The target was a predicted transcriptional regulator from Paracoccus.

Target sequence: MDREIAYGAIGARLETKLNETGLSRNEQAESLGISRSALATYISLERIPSASTVARAVDRFDIDPRWLLTGDERDRITRDQWVAVLSAFVELKAIMDRLFKDRIGWHQASHDDRMKVYRAGETLYEIGGISALNACANALYEGNPGAQLGAGDMLNHLFNGIGPWRA

Starting minibinder: MRRARELVRVTNEEAEEILEAGEEELREIMEELRERMRKKGMSEEDEKQFSRLFRSLKENPQITVED

The predicted pose of the binder on its target:
């Protein structure tokens, strides 16, 4: 990732948040401790805001600092959402390990097990989209080599219908 | 007056400090999650599997959807 390119768009992201405030440009500039004309150069992307201006924007307008600086939303996953990801993983791991140990294929899995896998997948999808489903499947495969040939096929079918996921 | 290259270097340095603080918070969250896994009786191998999921979501978020 080229941070110089990402920082070039700080003014656009700042403008997005400032427009949500209902404040005039004069009031926005005053809150940021800068002139109206300096603010205009940031919004037009003519200049990159100083670190002190970024810090005041973060503090005054409750902007996520990582997103403002980089456009990266990695910190958007909250602590409670991480706990939910763990809970889904734990349930998926327990069910998949049992099905593998008992040599039960996806089409032989009980209705209760299928629903639990599906609902755990829905939690992952709600938090991290299709990428979360793929990441979870890959994590389970890599840590369980004896199950790799079967586990991928099982999760592919058991996740069928979650968002855009199709077996 | 054009100082974009100088401002970018200053912003990069301070951005690194902000990102480091975010990384510390993520480490604290992962430590909490490991404790929860231990309380559930999960093995060290299970923790490694979850760590791969955690890393993947940290590095490749699909949080913003633009249509």
């Amino acid at each position: 990732m080229d941070r110089e390119i990402a920082y070039g768009a700080i003014g656009a992201r700042l403008e997005t948040k400032l427009n949500e405030t209902g404040l005039s440009r004069n009031e926005q500039a005053e809150s940021l401790g800068i002139s109206r004309s300096a603010l205009a150069t940031y919004i037009s992307l003519e200049r990159i805001p100083s670190a002190s201006t970024v810090a005041r924007a973060v503090d005054r307008f409750d902007i996520d600092p990582r997103w403002l600086l980089t456009g990266d939303e990695r910190d958007r996953i909250t602590r409670d959402q991480w706990v939910a990801v763990l809970s889904a993983f734990v349930e998926l791991k327990a069910i998949m390990d049992r099905l593998f140990k008992d040599r039960i294929g996806w089409h032989q899995a009980s209705h209760d097990d299928r629903m639990k896998v599906y609902r755990a997948g829905e939690t992952l999808y709600e938090i991290g989209g299709i990428s979360a489903l793929n990441a979870c499947a890959n994590a389970l495969y890599e840590g369980n080599p004896g199950a790799q040939l079967g586990a991928g096929d099982m999760l592919n079918h058991l996740f069928n219908g979650i968002g855009p996921w199709r077996a | 007056m054009r100082r974009a290259r100088e401002l970018v270097r200053v912003t990069n340095e301070e951005a690194e400090e902000i990102l480091e603080a975010g990384e510390e918070e993520l480490r604290e969250i992962m430590e909490e999650l490991r404790e929860r896994m231990r309380k559930k009786g999960m093995s060290e191998e299970d923790e490694k599997q979850f760590s791969r999921l955690f890393r993947s979501l940290k590095e490749n978020p699909q949080i913003t959807v633009e249509d």

All structures and binding outcomes described here were predicted by computation, not measured.

## Variant 1

With the binder replacements I18→M, R52→I and L57→S, predicted engagement of the target waned sharply. The starting design therefore remained the baseline, which changed only when a variant beat it. Binder I18 had rested on target L69, R52 had formed a salt bridge with target E142, and L57 had nestled against target W82, V85 and A132. The variant could not be placed reliably. A small, polar serine may have suited that greasy patch poorly, but no replacement was tested alone.

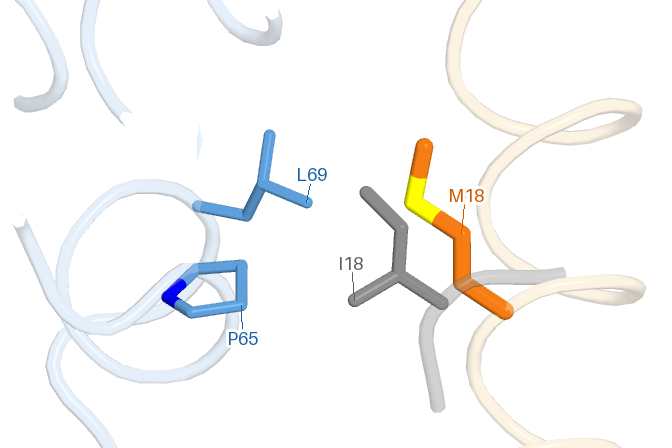
I18→M on the earlier pose, with the old side chain gray, the new one orange, and target P65 and L69 blue. Here and below, any dashes link polar atoms that lie close in one sampled model; the text goes by what most predictions agree on, which may be fewer bonds.

## Variant 2

L33→R, F54→L and I63→V gave a predicted hold far looser than the baseline's. Binder L33 had covered target W82, V83 and L86, F54 had also met W82, and I63 had lain against target E73, R76 and I77. No dependable pose emerged. Burying a charge is costly, which made the arginine a plausible culprit.

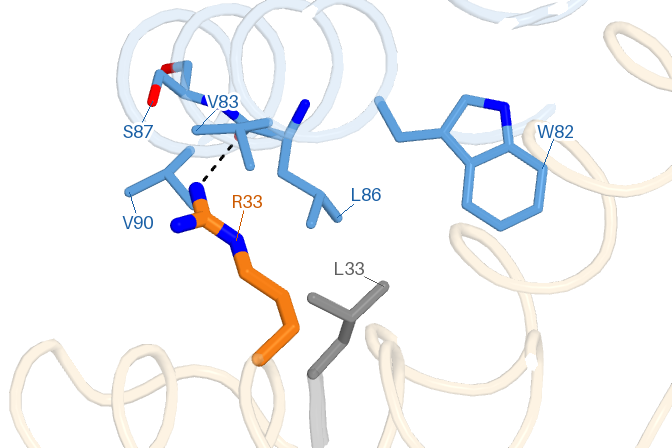
L33→R beside target W82, V83, L86, S87 and V90.

## Variant 3

After V8→H, D46→W and F54→M, modelled binding moved steeply downward. In the baseline, binder V8 touched target I48, D46 paired with target K93, and F54 leaned on target W82. Tryptophan could not supply the charge for that pairing, although the uncertain placement left the cause open.

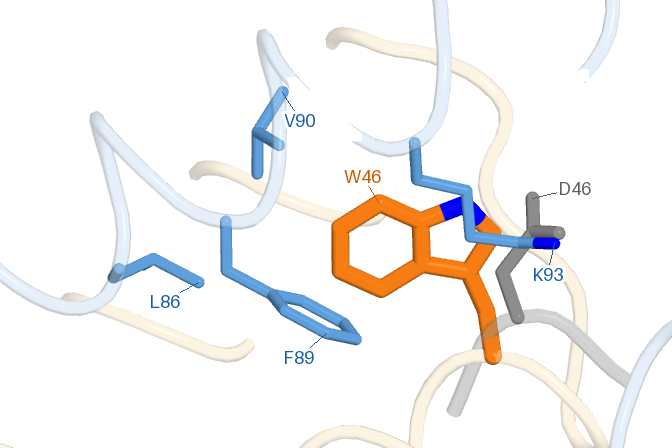
D46→W beside target L86, F89, V90 and K93.

## Variant 4

The predicted interface for R3→E, R36→N and F54→M was worse than the baseline's. Binder position 3 stayed out of steady contact, and M54 still met target W82. Binder R36 had stretched across target V83 and L86, whereas the shorter asparagine only grazed L86. As the pose shifted, binder Q49 also lost hydrogen bonds to target K93 and the L140 backbone. Either loss could have contributed.

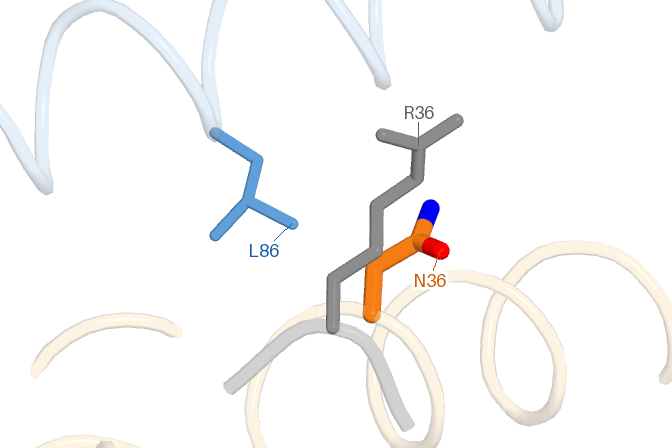
R36→N near target L86, with the old binder laid onto the new pose.

## Variant 5

For I18→R, L19→D and E32→F, predicted affinity declined. Binder R18 left target L69 and formed a salt bridge with D72, but sat near the target's like-charged R66. Binder D19 paired with target R3 while E16 lost that pairing, and F32 traded a salt bridge with target R79 for contact with V83. The new charge pairs apparently did not repay what was given up.

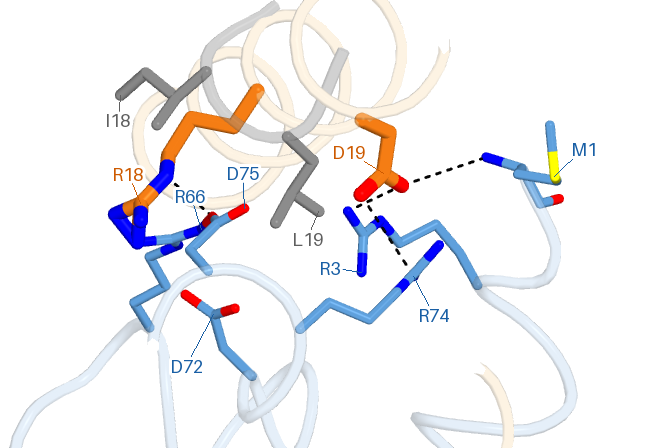
I18→R and L19→D near target R3, R66 and D72, overlaid on the new pose.

## Variant 6

With R36→S, F50→Y and K58→W, predicted engagement weakened greatly. Binder R36 had contacted target V83 and L86, K58 had met target R74, and F50 had sat among target V85, L86 and F89. Tyrosine's hydroxyl may have been unwelcome in that nonpolar spot, but there was no trustworthy pose to check this against.

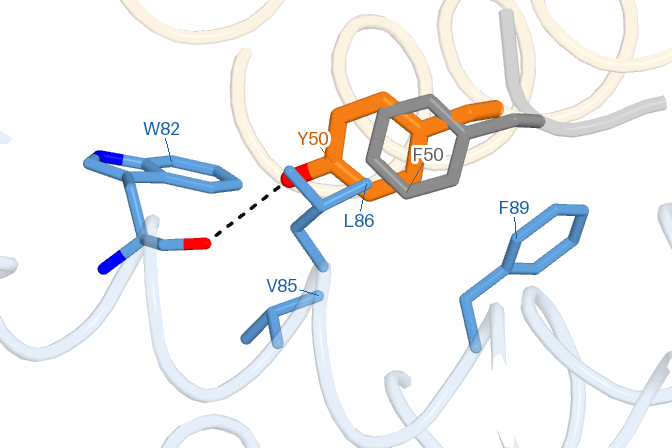
F50→Y among target W82, V85, L86 and F89.

## Variant 7

L7→E, E16→L and L53→M were predicted to bind more tightly than the baseline, and all three were carried forward. Binder M53, in the second helix, kept leucine's contacts with target V85, F89, A135 and C136 and also reached L124. Binder L16 exchanged a salt bridge with target R3 for packing against A51, while position 7 made no steady contact. Longer, flexible methionine may have filled its hollow better, though L16 and the shifted pose could also explain the gain.

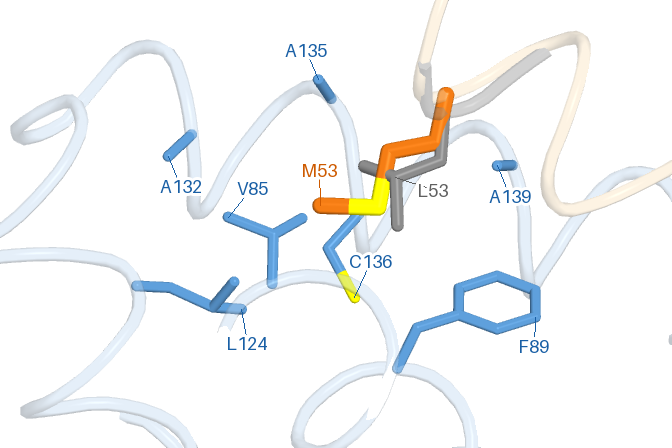
L53→M among target V85, F89, L124, A135 and C136, overlaid on the new pose.

## Variant 8

After L19→I, N60→I and Q62→E, modelled binding fell below the new baseline. Binder L19 had skimmed target I10 and L69, whereas isoleucine settled against R66 and T70. Binder position 60 lost a faint contact with target L45, and position 62 remained unengaged. These contacts did not explain the decline.

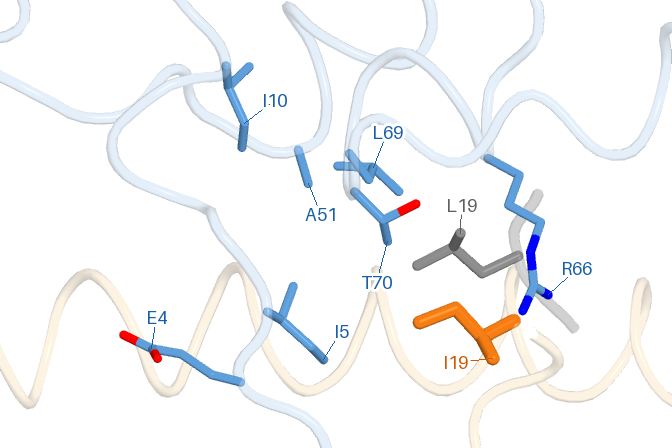
L19→I near target I10, R66, L69 and T70.

## Variant 9

With E25→T, L57→F and I63→E, the computed interface was poorer than the baseline's. Binder F57 retained target I77, W82 and A132 but swapped S131 for A135. Binder T25 made no steady contact, and E63 only brushed target I130. The pose shifted, perhaps because the rigid ring fitted less comfortably than leucine.

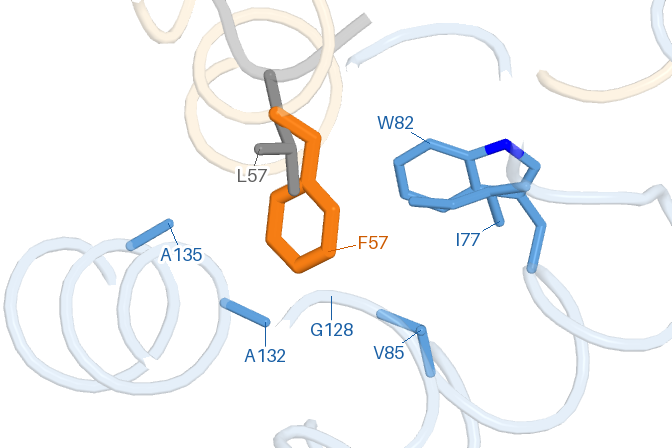
L57→F near target I77, W82, A132 and A135, overlaid on the new pose.

## Variant 10

For L19→V, S56→A and V65→L, predicted affinity held roughly steady, and the baseline was kept. Binder V19 met target L69 more fully, A56 grazed target A135 as serine had, and position 65 stayed unengaged. Such modest changes at peripheral positions seemed to matter little.

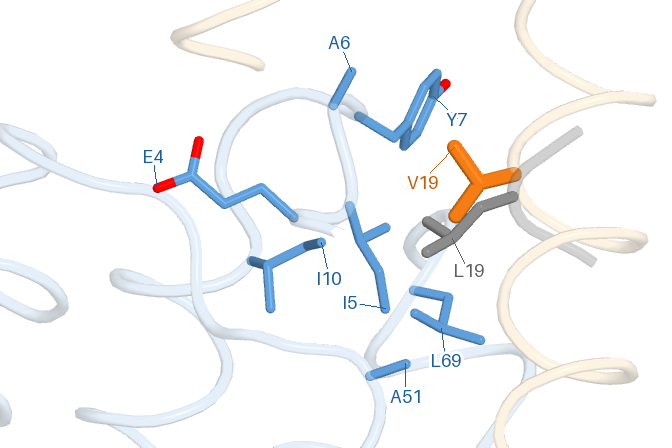
L19→V near target I10, A51 and L69.

## Variant 11

With I18→T, E20→S and F50→Y, predicted engagement dropped sharply. Binder E20 had lacked a steady partner, but I18 had covered target L69, and F50 had met target V85, L86 and F89. As in variant 6, a design carrying Y50 could not be placed with confidence. This strengthened the suspicion against its hydroxyl, although T18 also brought polarity to a hydrophobic contact.

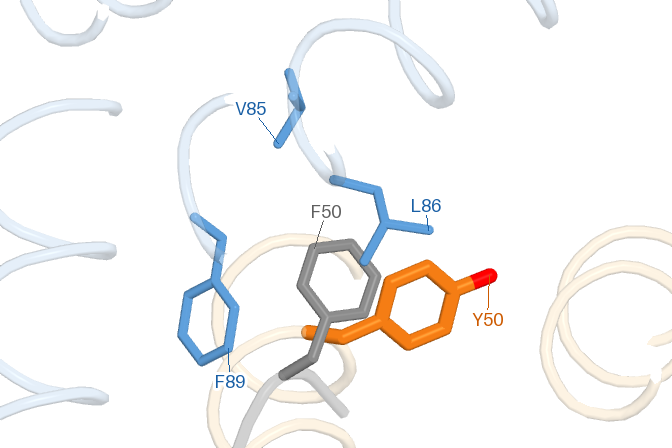
F50→Y on the earlier pose, beside target V85, L86 and F89.

## Variant 12

I29→T, E32→A and D46→E left the predicted hold looser than the baseline's. Binder T29 still touched target W82. Binder A32 and E46 stayed against target R79 and K93, respectively, but both salt bridges disappeared, a likely cost. Glutamate preserved aspartate's charge, yet a salt bridge also depends on reach and geometry.

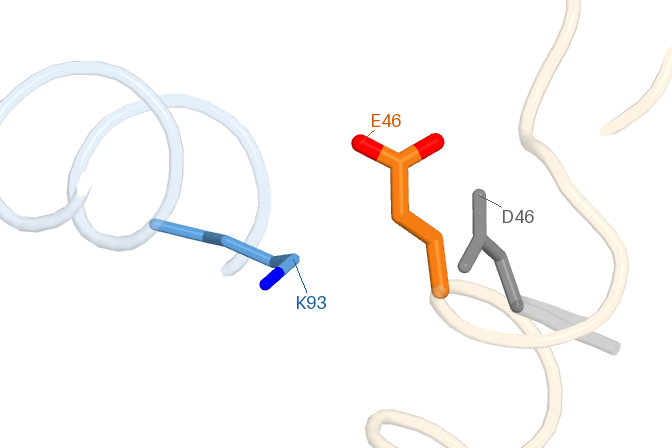
D46→E beside target K93, overlaid on the new pose.

## Variant 13

After M1→K, F54→N and P61→F, modelled binding moved downward. Binder K1 made no steady contact, and N54 replaced aromatic packing against target W82 with a hydrogen bond. Binder F61 gained contacts including target D75, I77 and W82, where proline had only skimmed the surface. These arose in a different pose and apparently did not compensate for the rearrangement.

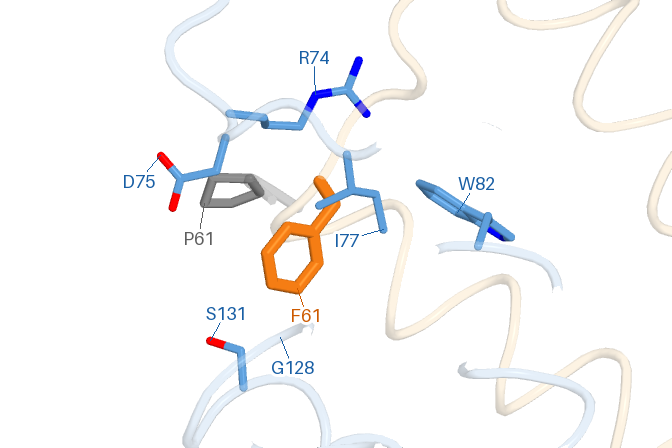
P61→F near target R74, D75, I77 and W82, overlaid on the new pose.

## Variant 14

The predicted interface for Q49→H, S56→E and P61→Q was about equal to that of the baseline, which stayed in place. Binder H49 gave up target F89 and the hydrogen bond to K93, lying against E142 and G143. Binder E56 pressed closer to target A135, and Q61 grazed target D75. Gains and losses may have cancelled.

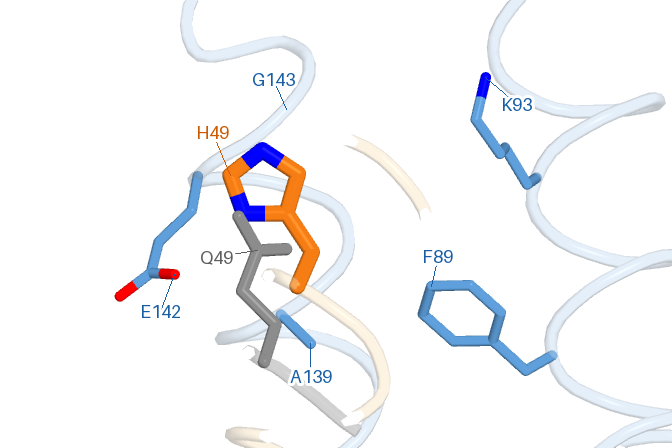
Q49→H near target F89, K93, E142 and G143.

## Variant 15

For A15→L, G22→I and V65→L, predicted affinity improved, and this variant became the baseline. Binder A15 had scarcely reached target L69, whereas leucine fitted against A51, V54, A55 and L69. Binder I22 added contact with target T70, while L65 had no steady partner. In the shifted pose, binder P61 also met target I10 and L69, and I63 met target A51. Larger nonpolar side chains on the first helix plausibly filled unused space, though neither was tested alone.

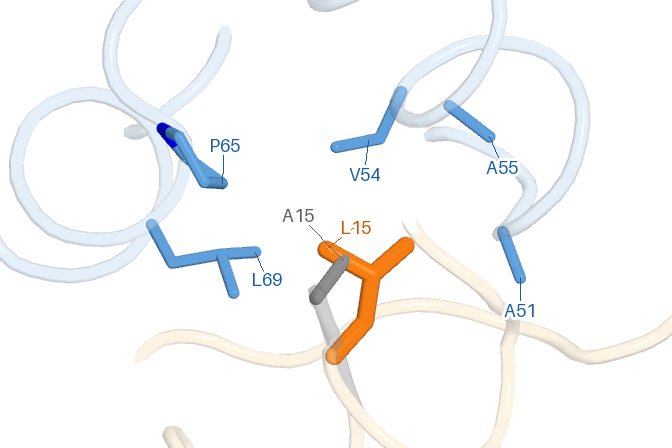
A15→L among target A51, V54, A55, P65 and L69.

## Variant 16

With M1→R, E25→M and K58→Q, predicted engagement waned markedly. The replaced residues offered little explanation: binder positions 1 and 25 stayed unengaged, and position 58 still just brushed target W82. However, binder P61 and I63 lost their recently gained contacts, suggesting an indirect effect through the pose.

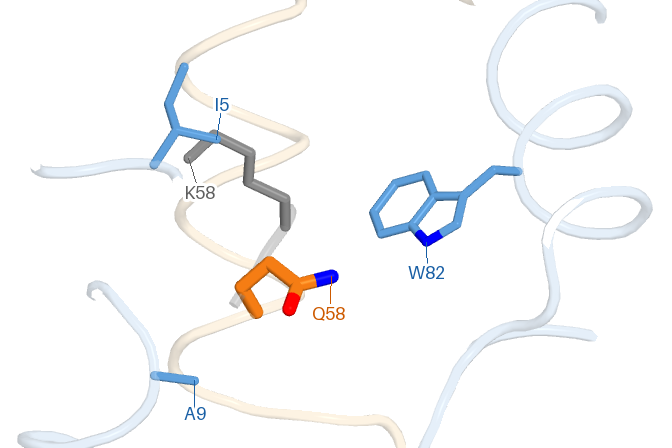
K58→Q near target I5, A9 and W82.

## Variant 17

I29→M, R36→E and T64→K were predicted to bind more loosely than the baseline. Binder M29 kept target R79 and W82, while E36 gained a salt bridge with R79 but left L86. Binder T64 had rested on target I48 and formed backbone hydrogen bonds with P49 and A51, whereas lysine made no steady contact. Losing that anchor may have mattered, as may binder L33 slipping off target L86.

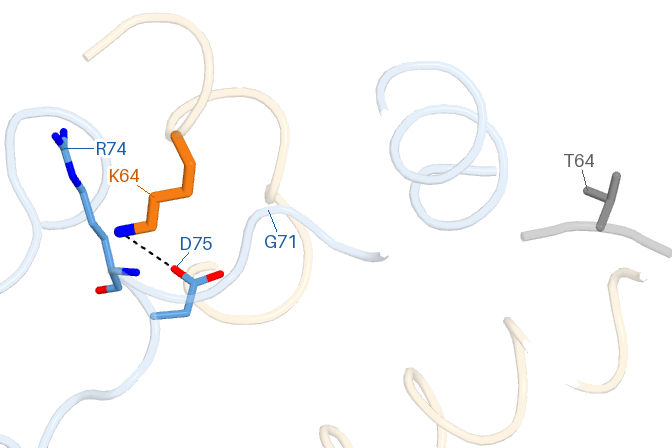
T64→K near target G71, R74 and D75, overlaid on the new pose.

## What the predictions favored

The best design was variant 15, which carried L7→E, A15→L, E16→L, G22→I, L53→M and V65→L and was predicted to bind far better than the start.

Final sequence: MRRAREEVRVTNEELLEILEAIEEELREIMEELRERMRKKGMSEEDEKQFSRMFRSLKENPQITLED

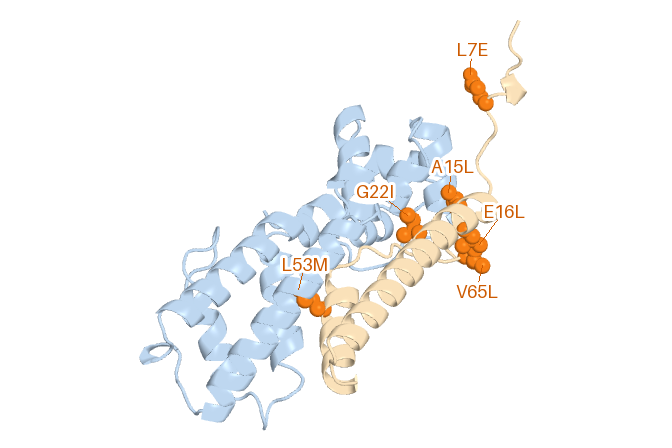
The final complex, with the target pale blue, the binder pale orange, and side chains that differ from the start as orange spheres.

The predictions favored a hydrophobic core of binder L33, F50, M53, F54 and L57 over the target surface around W82, V85, L86 and F89, with M53 reaching L124. They also favored sizeable aliphatic side chains at binder positions 15, 18 and 22, covering a second target patch that included A51, L69 and T70.

Around these patches, the preferred design kept binder E32 and D46 paired with target R79 and K93, the long R36 side chain across target V83 and L86, and the T64 backbone bonded to target P49 and A51.

Because replacements always came in groups, the cautions were inferences. The predictions argued against polar or charged side chains at binder positions 18, 33, 54 and 57, tyrosine at 50, phenylalanine at 57, and changes that broke the two flanking salt bridges or dislodged the binder's C-terminal loop.